# Changing an antibody against a polymerase nucleotidyl transferase domain

The surface this antibody covers is a largely helical patch of hydrophobic side chains, mixed with a few polar and charged ones. It belongs to a polymerase nucleotidyl transferase domain-containing protein from Bacteroidota.

Target sequence, possibly a single domain of the protein: MLSKPEILNKLKSCKTELLKFGVTKIGLFGSMKRGDSNVKSDIDILIDFDSENETYDNYINTCFFLESLFKNTKLDIVSVNGLSPFIGLYIIKEVEYA

Starting antibody Fv: VH: QVQLVQSGAEVKKPGSSVKVSCKASGYTFTNDGVSWVRQAPGQGLEYLGIIQPLFGSINYNEKFKGRVTITADKSTSTAYMELSSLRSEDTAVYYCARYYYDDEDESILSAVWGQGTMVTVSS VL: DVVMTQSPLSLPVTLGQPASISCRSSQSVVDEFGKSRLYWFQQRPGQSPRRLIYEASNRASGVPDRFSGSGSGTDFTLKISRVEAEDVGVYYCMQQNDDTVTFGQGTKLEIK

Here is the predicted structure of the unmutated complex.
């Protein structure tokens, strides 16, 4: 099971590649960020696009890239504009950006 | 003091549309979602939808899919709900209300509802 | 869709006596953070609703301690330990989980 520092370092190392998809910010939230994860926990990742590059293709390509980076671990990848209007502010408050 | 002030009562004909405004004051408008709930005379509460002005993200009750449009104007701190193709059963008081995720230390956890807007649909 | 069922729908109570309102959801209202997304509202005659209880058991600010909420999973209860005249109104439970919001039918509390 990857630790919080290991996850954040992996995200940091790929920021230049993520910019090619229009991703300007990437961060960790959820149980892996809080430290209450278990071996079955998802890695919860928040991404933010610049406004001109928030397309379905860029979103799906970002997901494929991150899934290849974190093999054998289930990812939950959420964009800022896709945040729930009910809990999105909690996620923004919790997230730790790489 | 946190307030939500709604536009005045409306009388509409079937098939038309209504747009209700909800002006927020006393807090940073983008800090909370604004939800819409209606209540037909003598009936219970019915959720219509919510917008979070910071992200522009919206959730609609699927029952109203295609008839409800919810928007927000950050420059005037005002949320709007538009209901189209009105029918007599849409006669109700329409409320806006703040939605806030729970933080027990904040006084704004008291749900703040607007005063309500009576919309009457009659032929 | 999550269906919220309240009982009773009408609740006549003698002043000073306890009152209890049940709310049942058709599925669990526990979110991914382990919180029960269950809320209670009071609507006094001629007024907008106000929130009494959030996350099943926490009183909102300014709510008297004679109001308490309990329950878990799918079965929830609002209790008023000693009904006062100002408690007349309609009480609604509401769930907000998985991007859905549904209200119960309401329970009309009256002084008999």
């Amino acid at each position: 099971m990857l630790s919080k520092p290991e996850i954040l370092n992996k995200l940091k190392s790929c920021k230049t590649e993520l910019l090619k998809f229009g991703v300007t910010k990437i961060g960790l939230f959820g149980s892996m960020k809080r430290g209450d994860s278990n071996v079955k926990s998802d890695i919860d990742i928040l991404i933010d696009f610049d406004s001109e590059n928030e397309t379905y293709d860029n979103y799906i390509n970002t997901c494929f890239f991150l899934e290849s980076l974190f093999k054998n671990t289930k990812l939950d990848i959420v964009s800022v504009n896709g945040l729930s209007p009910f809990i999105g502010l909690y996620i923004i408050k919790e997230v730790e950006y790489a | 003091q946190v307030q939500l002030v709604q536009s005045g009562a409306e009388v509409k004909k079937p098939g038309s549309s209504v747009k209700v405004s909800c002006k927020a004051s006393g807090y940073t408008f983008t800090n909370d979602g604004v939800s819409w709930v209606r209540q037909a005379p003598g009936q219970g509460l019915e959720y219509l939808g919510i917008i979070q002005p910071l992200f522009g993200s919206i959730n609609y009750n699927e029952k109203f899919k295609g008839r409800v449009t919810i928007t927000a104007d950050k420059s005037t701190s005002t949320a709007y709900m538009e209901l189209s193709s009105l029918r007599s059963e849409d006669t109700a008081v329409y409320y806006c209300a703040r939605y806030y995720y729970d933080d027990e230390d904040e006084s704004i956890l008291s749900a703040v509802w607007g005063q309500g807007t009576m919309v009457t649909v009659s032929s | 869709d999550v269906v919220m069922t309240q009982s009773p729908l009408s609740l006549p109570v003698t002043l000073g006596q306890p009152a209890s309102i049940s709310c049942r959801s058709s599925q669990s209202v526990v979110d991914e953070f382990g919180k029960s997304r269950l809320y209670w509202f009071q609507q006094r005659p001629g007024q907008s609703p106000r929130r009494l209880i959030y996350e099943a058991s926490n009183r909102a600010s300014g709510v008297p301690d004679r109001f308490s909420g309990s329950g878990s999973g799918t079965d929830f209860t609002l209790k008023i330990s000693r009904v006062e005249a100002e408690d007349v109104g309609v009480y609604y439970c509401m769930q907000q989980n998985d991007d859905t919001v549904t209200f119960g039918q309401g329970t009309k509390l009256e002084i008999k």

Antibody residues are marked VH or VL and numbered sequentially along each chain. All structures are computed, and every verdict on binding is a prediction from a modeled interface, not a measurement.

At the start, VH I50, N59 and Y99 and VL Q96 and V101 surround target F86. VH F55 lies against target L83, G88, L89 and I92, while VH Y101 meets target L89, Y90 and K93. Each step modifies the best design so far, called the reference, and is compared with it.

## VH S57->R, VH Y101->T and VL F33->M

What follows from combining VH S57->R and Y101->T with VL F33->M?

The variant is predicted to bind far worse. In the reference, VH S57 hydrogen-bonds to the backbone of target L83, and the rings of VH Y101 and VL F33 both touch target Y90. Losing those rings or crowding the backbone with arginine could hurt, but the modeled complex is too uncertain to tell.

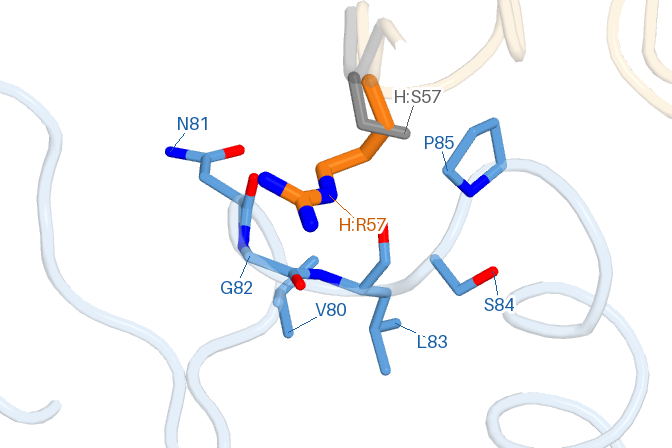
VH S57->R laid onto the reference pose near target L83 and P85, with the old side chain gray, the new one orange and target residues blue. Only one of the repeated predictions is pictured each time, with dashes for its possible hydrogen bonds; a bond that most other predictions lack is treated as absent in the text.

## VH F55->L and Y99->R

How does the design fare with VH F55->L and Y99->R?

These changes are expected to reduce affinity, and no reliable pose emerges. Leucine offers less surface than phenylalanine to the patch around target L83 and I92. In CDR-H3, arginine puts a charge where tyrosine lay against target F86. Either could contribute.

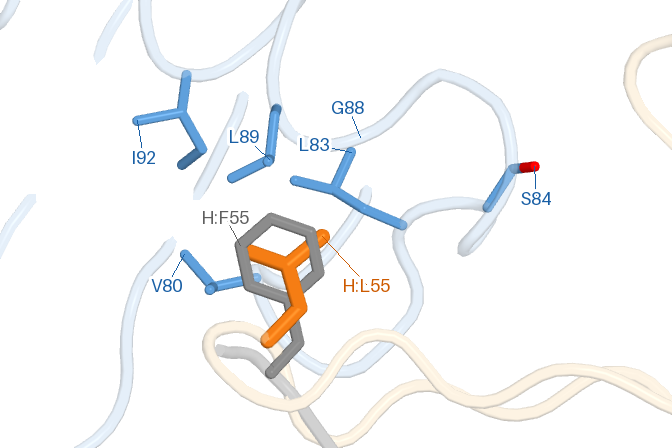
VH F55->L with target L83, G88, L89 and I92.

## VH N31->G and F55->N

Do VH N31->G and F55->N help or hurt?

The pair is predicted to diminish binding, so the starting design remains the reference. VH position 31 in CDR-H1 only grazes target L89 with either residue. VH N55 hydrogen-bonds to the backbone of target V80 and L83, which seems a poor exchange for the ring's broad hydrophobic contact.

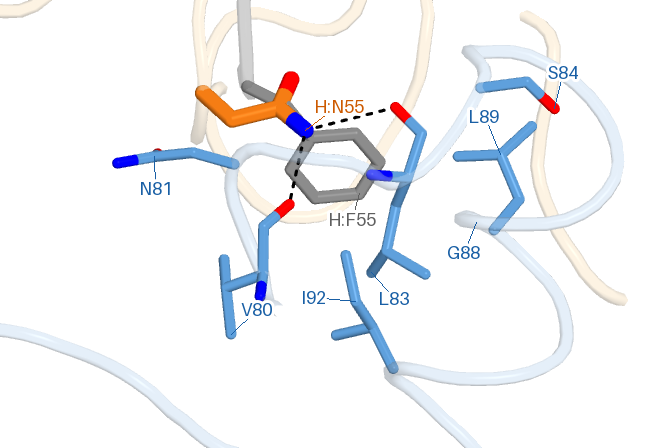
VH F55->N with target V80, L83, L89 and I92.

## VH S57->L and I108->L

What happens with VH S57->L and I108->L?

This step is expected to enhance affinity, and both changes enter the reference. In CDR-H2, VH L57 trades serine's hydrogen bond for contact along target L83, S84 and P85. In CDR-H3, VH L108 reaches target L89, whereas isoleucine had no lasting partner.

The pose also shifts, bringing VH N31, Q52 and L54 against target I92. VH F55 leaves target L89, VL F33 leaves target Y90, and the salt bridge from VH D103 to target K93 breaks. Wider hydrophobic coverage plausibly outweighs these losses, though neither leucine can be credited alone.

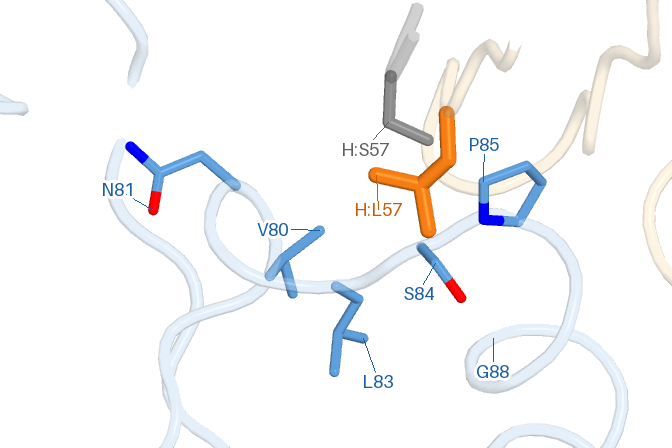
VH S57->L with target L83, S84 and P85.

## VH F55->V and Y101->G

Where do VH F55->V and Y101->G take the design?

It is predicted to bind much worse, and its placement becomes uncertain. In the reference, VH F55 now covers target V80, L83 and I92, a span valine may be too short to bridge. Glycine removes the ring that meets target L89, Y90 and K93 and may also loosen CDR-H3.

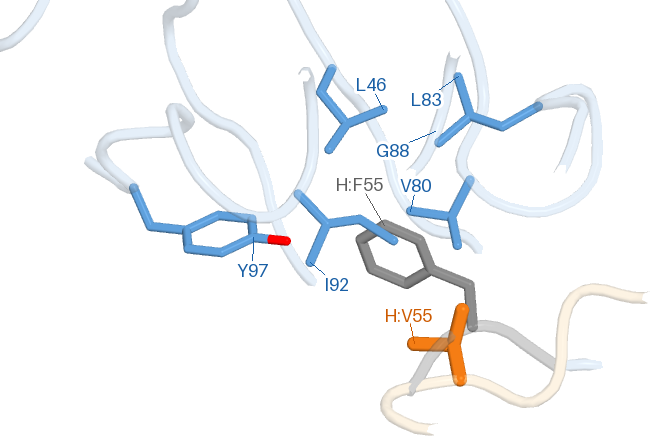
VH F55->V with target V80, L83 and I92.

## VH Y101->S and L108->S

What is the effect of VH Y101->S with L108->S?

Predicted binding is about the same, and the reference stays. VH S101 only brushes target Y90 and K93, VH S108 lets go of target L89, and VH N31 loses target I92. The contacts do not explain why this costs so little, but the result suggests that neither large side chain is essential here.

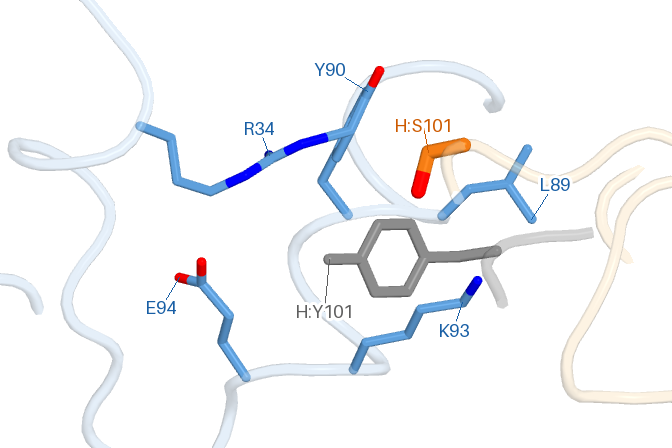
VH Y101->S with target L89, Y90 and K93.

## VH D32->L, L54->N and Y99->M

How do VH D32->L, L54->N and Y99->M affect binding?

They are expected to reduce affinity sharply. In the reference, VH D32 skims target L89 and K93, VH L54 rests on target I92, and VH Y99 meets target F86 and L89. A polar asparagine may suit that isoleucine poorly, but without a dependable pose the cause stays open.

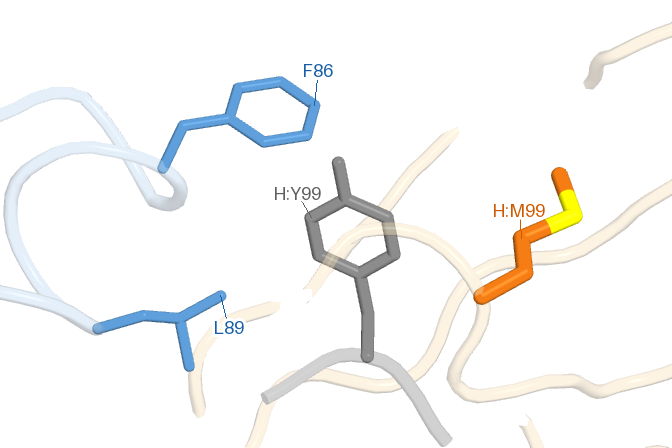
VH Y99->M laid onto the reference pose, with target F86 and L89.

## VH Y99->P and VL F33->L

What comes of pairing VH Y99->P with VL F33->L?

The pair is predicted to diminish binding greatly, leaving no clear arrangement to inspect. Proline removes the ring beside target F86 and L89 and may distort the base of CDR-H3. VL F33, in CDR-L1, touches target M32 and K33 in the reference, so that contact is also at risk.

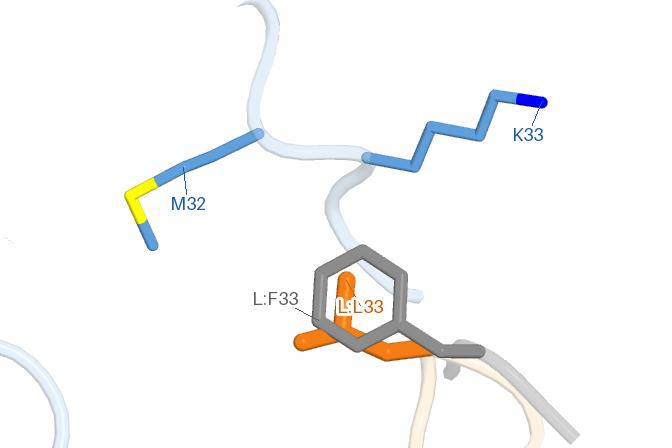
VL F33->L laid onto the reference pose, with target M32 and K33.

## VH L57->F, VH Y99->W and VL F33->G

Does the design gain or lose from VH L57->F and Y99->W plus VL F33->G?

It is predicted to bind far worse and cannot be placed reliably. Bulkier rings may fit badly where VH L57 meets target L83 through P85 and VH Y99 meets target F86 and L89. Glycine also removes the side chain touching target M32 and K33.

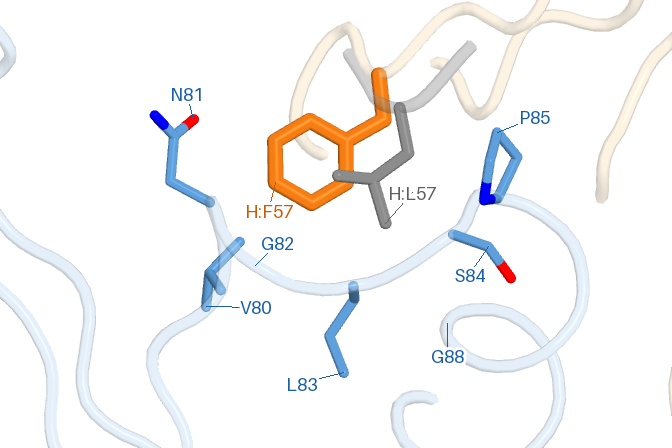
VH L57->F with target L83, S84 and P85.

## VH F55->E and VL Q96->W

What do VH F55->E and VL Q96->W do together?

They are expected to reduce affinity substantially, and the new contacts are unresolved. Glutamate would bring a charge to hydrophobic target V80, L83 and I92, where shedding its water is costly. In CDR-L3, tryptophan might overfill the space glutamine occupies beside target F86.

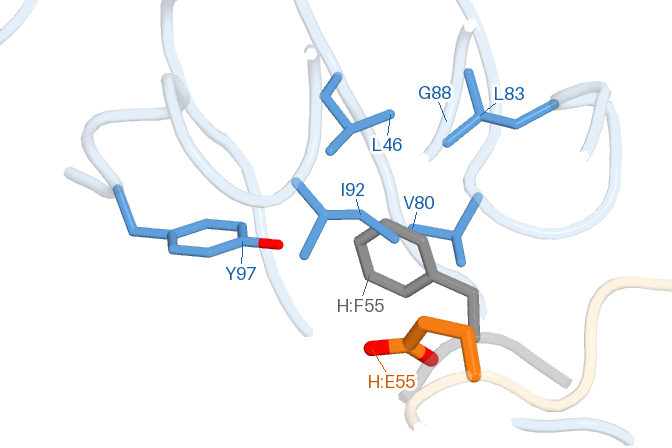
VH F55->E with target V80, L83 and I92.

## VH I50->R, L57->I and L108->S

How does a variant with VH I50->R, L57->I and L108->S compare?

It is predicted to bind much worse, with no trustworthy pose. Arginine is a likely suspect, since VH I50 sits against nonpolar target P85 and F86. Serine at VH 108 is tolerated in an earlier combination, but isoleucine's different branching at VH 57 could also upset the fit along target L83 through P85.

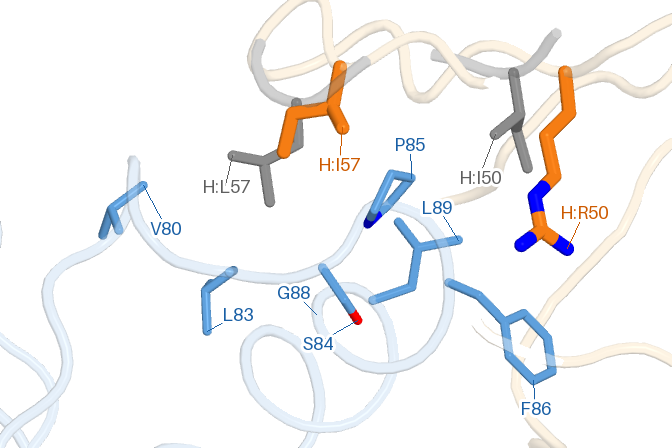
VH L57->I and I50->R with target L83, P85 and F86.

## VH N31->D, N59->L and Y99->I

What results from VH N31->D, N59->L and Y99->I?

The set is predicted to boost binding, and all three join the reference. VH L59 touches target P85 and F86 as asparagine did, probably with better-matched, nonpolar chemistry. VH I99 keeps target L89 but gives up F86, while VH D31 has only a light touch on target L89 and I92. A hydrogen bond from VL D99 to target S84 disappears. No change is tested alone, so the credit belongs to the set.

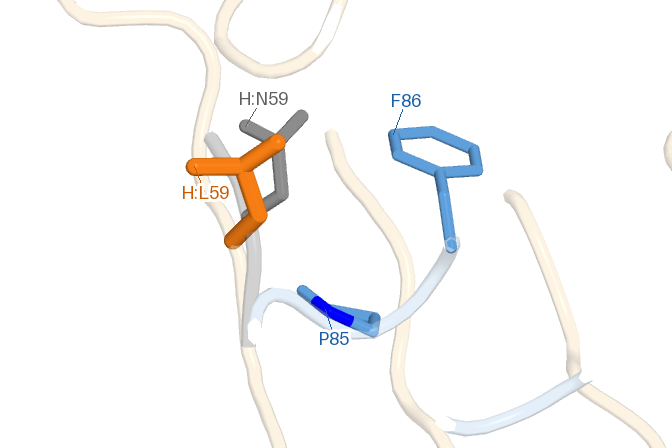
VH N59->L with target P85 and F86.

## VH L57->S, I99->Y and Y101->E

What if VH L57->S and I99->Y restore the starting residues while VH Y101->E is added?

This is expected to reduce affinity markedly, and the pose is indeterminate. The reversions remove aliphatic side chains that touch target L83, P85 and L89. Glutamate replaces the ring against target Y90 and K93; any attraction to that lysine appears insufficient to rescue the combination.

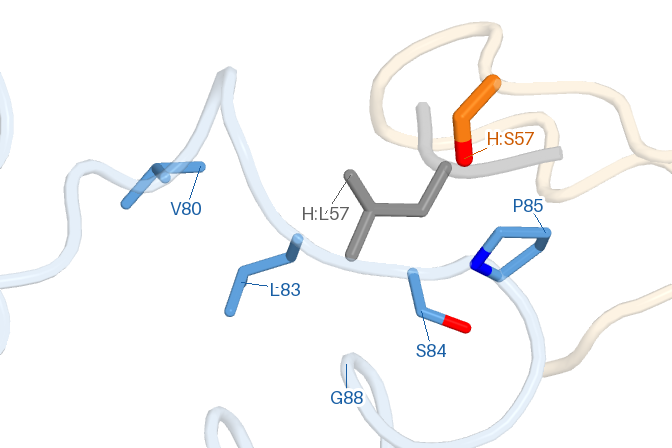
VH L57->S with target L83, S84 and P85.

## VH I50->P and L108->D

How does binding respond to VH I50->P and L108->D?

The variant is predicted to bind far worse, and its contacts cannot be read with confidence. In the reference, VH I50 meets target P85 and F86, and VH L108 meets target F86 and L89. Proline may disturb the strand leading into CDR-H2, while aspartate would face hydrophobic partners with a charge.

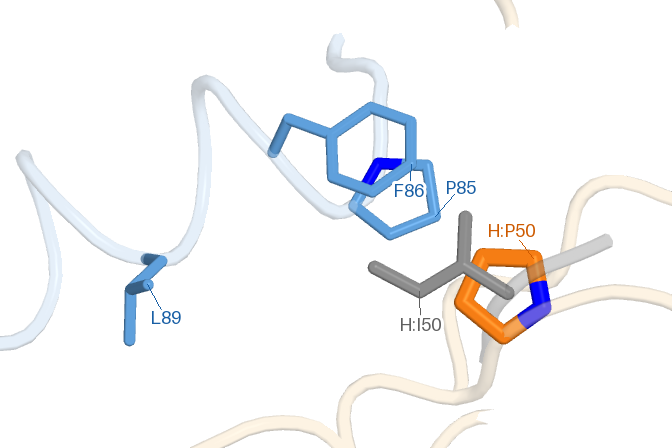
VH I50->P with target P85, F86 and L89.

## VH D31->E and VL D98->R

What is the outcome of VH D31->E with VL D98->R?

Affinity is expected to stay about level, so neither is kept. The longer VH E31 settles against target I92, while VL F33 loses contact with target R34. VL position 98 scarcely reaches target S84 and F86 with either charge, which may be why the reversal is tolerated.

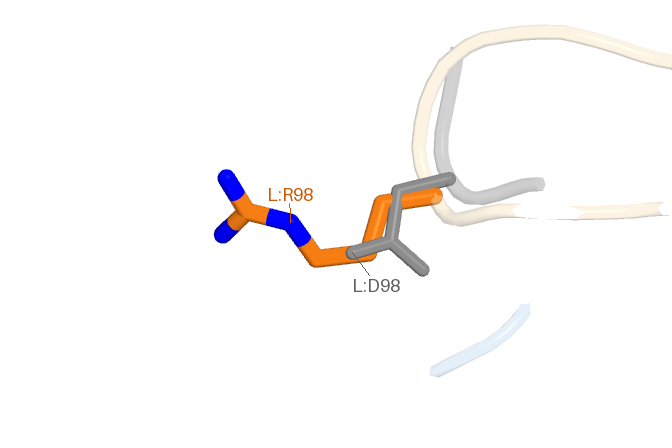
VL D98->R, with no target residue near enough to draw.

## VH T30->S and S110->I

How do VH T30->S and S110->I turn out?

They are predicted to boost binding, and both are carried forward. In CDR-H1, VH S30 loses threonine's faint contact with target I92, and VH position 110 in CDR-H3 has no consistent target contact before or after.

Elsewhere, VH D32 gains a salt bridge to target K93, VH I99 reaches target F86, and VH Y101 reaches target L89, though VH L59 loses target F86. The effect therefore looks indirect, perhaps through how the loops sit.

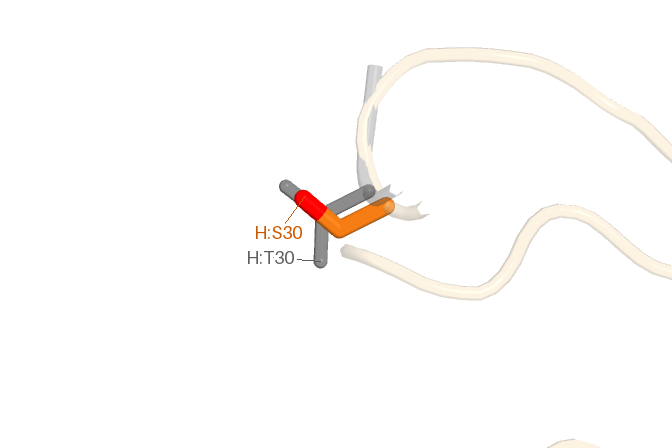
VH T30->S, with no target residue within drawing range.

## VH F55->E and Y100->R

What does VH F55->E do alongside VH Y100->R?

The pair is predicted to diminish binding severely. VH E55 still touches target V80 and I92, but loses L83 and approaches target D48, a like charge. VH R100 drops tyrosine's marginal contact with target L89, and VH D31, Q52 and L54 all leave target I92. VH L59 regains target F86 and VH Y101 adds a backbone hydrogen bond with target K93, but repulsion and lost packing probably dominate.

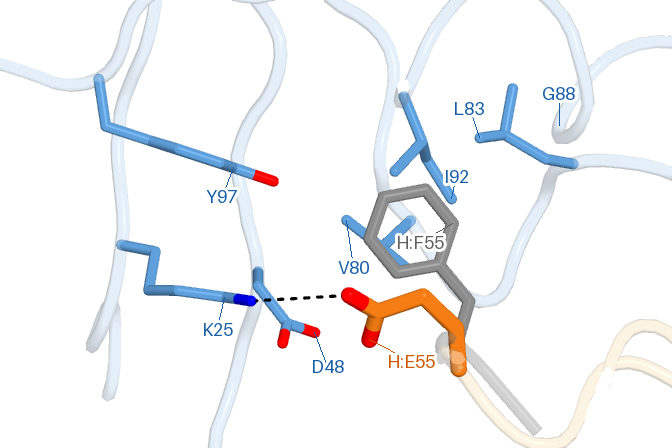
VH F55->E with target D48, V80, L83 and I92.

## VH D31->W and L108->F

Do VH D31->W and L108->F raise or lower affinity?

They are expected to reduce it, and the reference stands. VH W31 keeps the contact with target I92, while VH F108 touches target F86 as well as L89. VL D98 gains target I87, but VL D99 loses its hydrogen bond to target S84, which is present again in the reference. That loss or crowding may matter, though the contacts give no clear explanation.

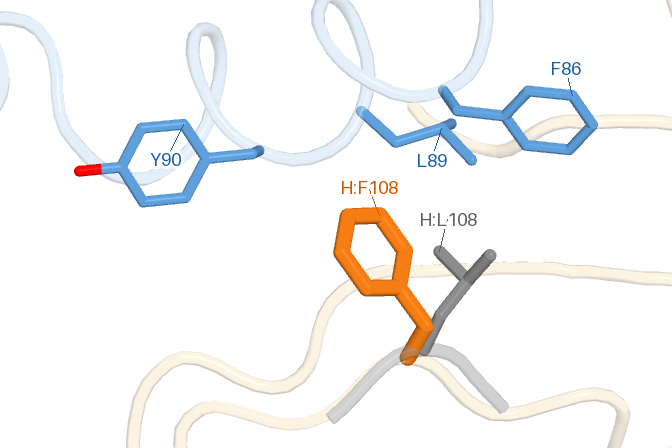
VH L108->F with target F86, L89 and Y90.

## What this target wants from a binder

The best design carries VH T30->S, N31->D, S57->L, N59->L, Y99->I, I108->L and S110->I, with VL unchanged. It is predicted to bind far better than the start, with moderate confidence in the modeled interface.

Final sequence: VH: QVQLVQSGAEVKKPGSSVKVSCKASGYTFSDDGVSWVRQAPGQGLEYLGIIQPLFGLILYNEKFKGRVTITADKSTSTAYMELSSLRSEDTAVYYCARIYYDDEDESLLIAVWGQGTMVTVSS VL: DVVMTQSPLSLPVTLGQPASISCRSSQSVVDEFGKSRLYWFQQRPGQSPRRLIYEASNRASGVPDRFSGSGSGTDFTLKISRVEAEDVGVYYCMQQNDDTVTFGQGTKLEIK

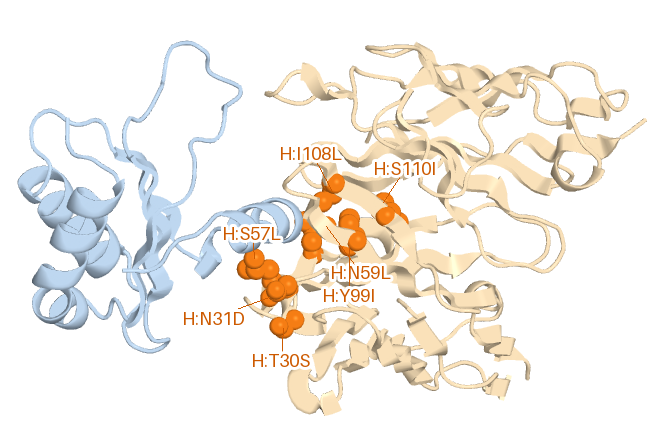
The final complex, with the target pale blue, the antibody pale orange and side chains that differ from the start as orange spheres.

The predictions favor well-fitted hydrophobic coverage from target V80 to I92. CDR-H2 supplies much of it: phenylalanine at VH 55 over target V80, L83 and I92, leucine at VH 54 on target I92, and aliphatic side chains at VH 50, 57 and 59 around target P85. Target F86 is enclosed by VH I50 and I99 with VL Q96 and V101, while VH Q52, I99, Y101 and L108 cover target L89. Polar contacts complete the site, pairing VH D32 with target K93 and VL D99 with target S84.

VH 31 and VL 98 appear to allow some variation, and VH 101 and 108 accept serine together in one background. Because every step combines changes, the warnings are inferences. The predictions disfavor replacing VH F55, putting charges against the hydrophobic patch, introducing proline at VH 50 or 99, and adding bulkier rings at VH 57, 99 or 108. They favor keeping that phenylalanine and surrounding the target's nonpolar residues with leucine and isoleucine.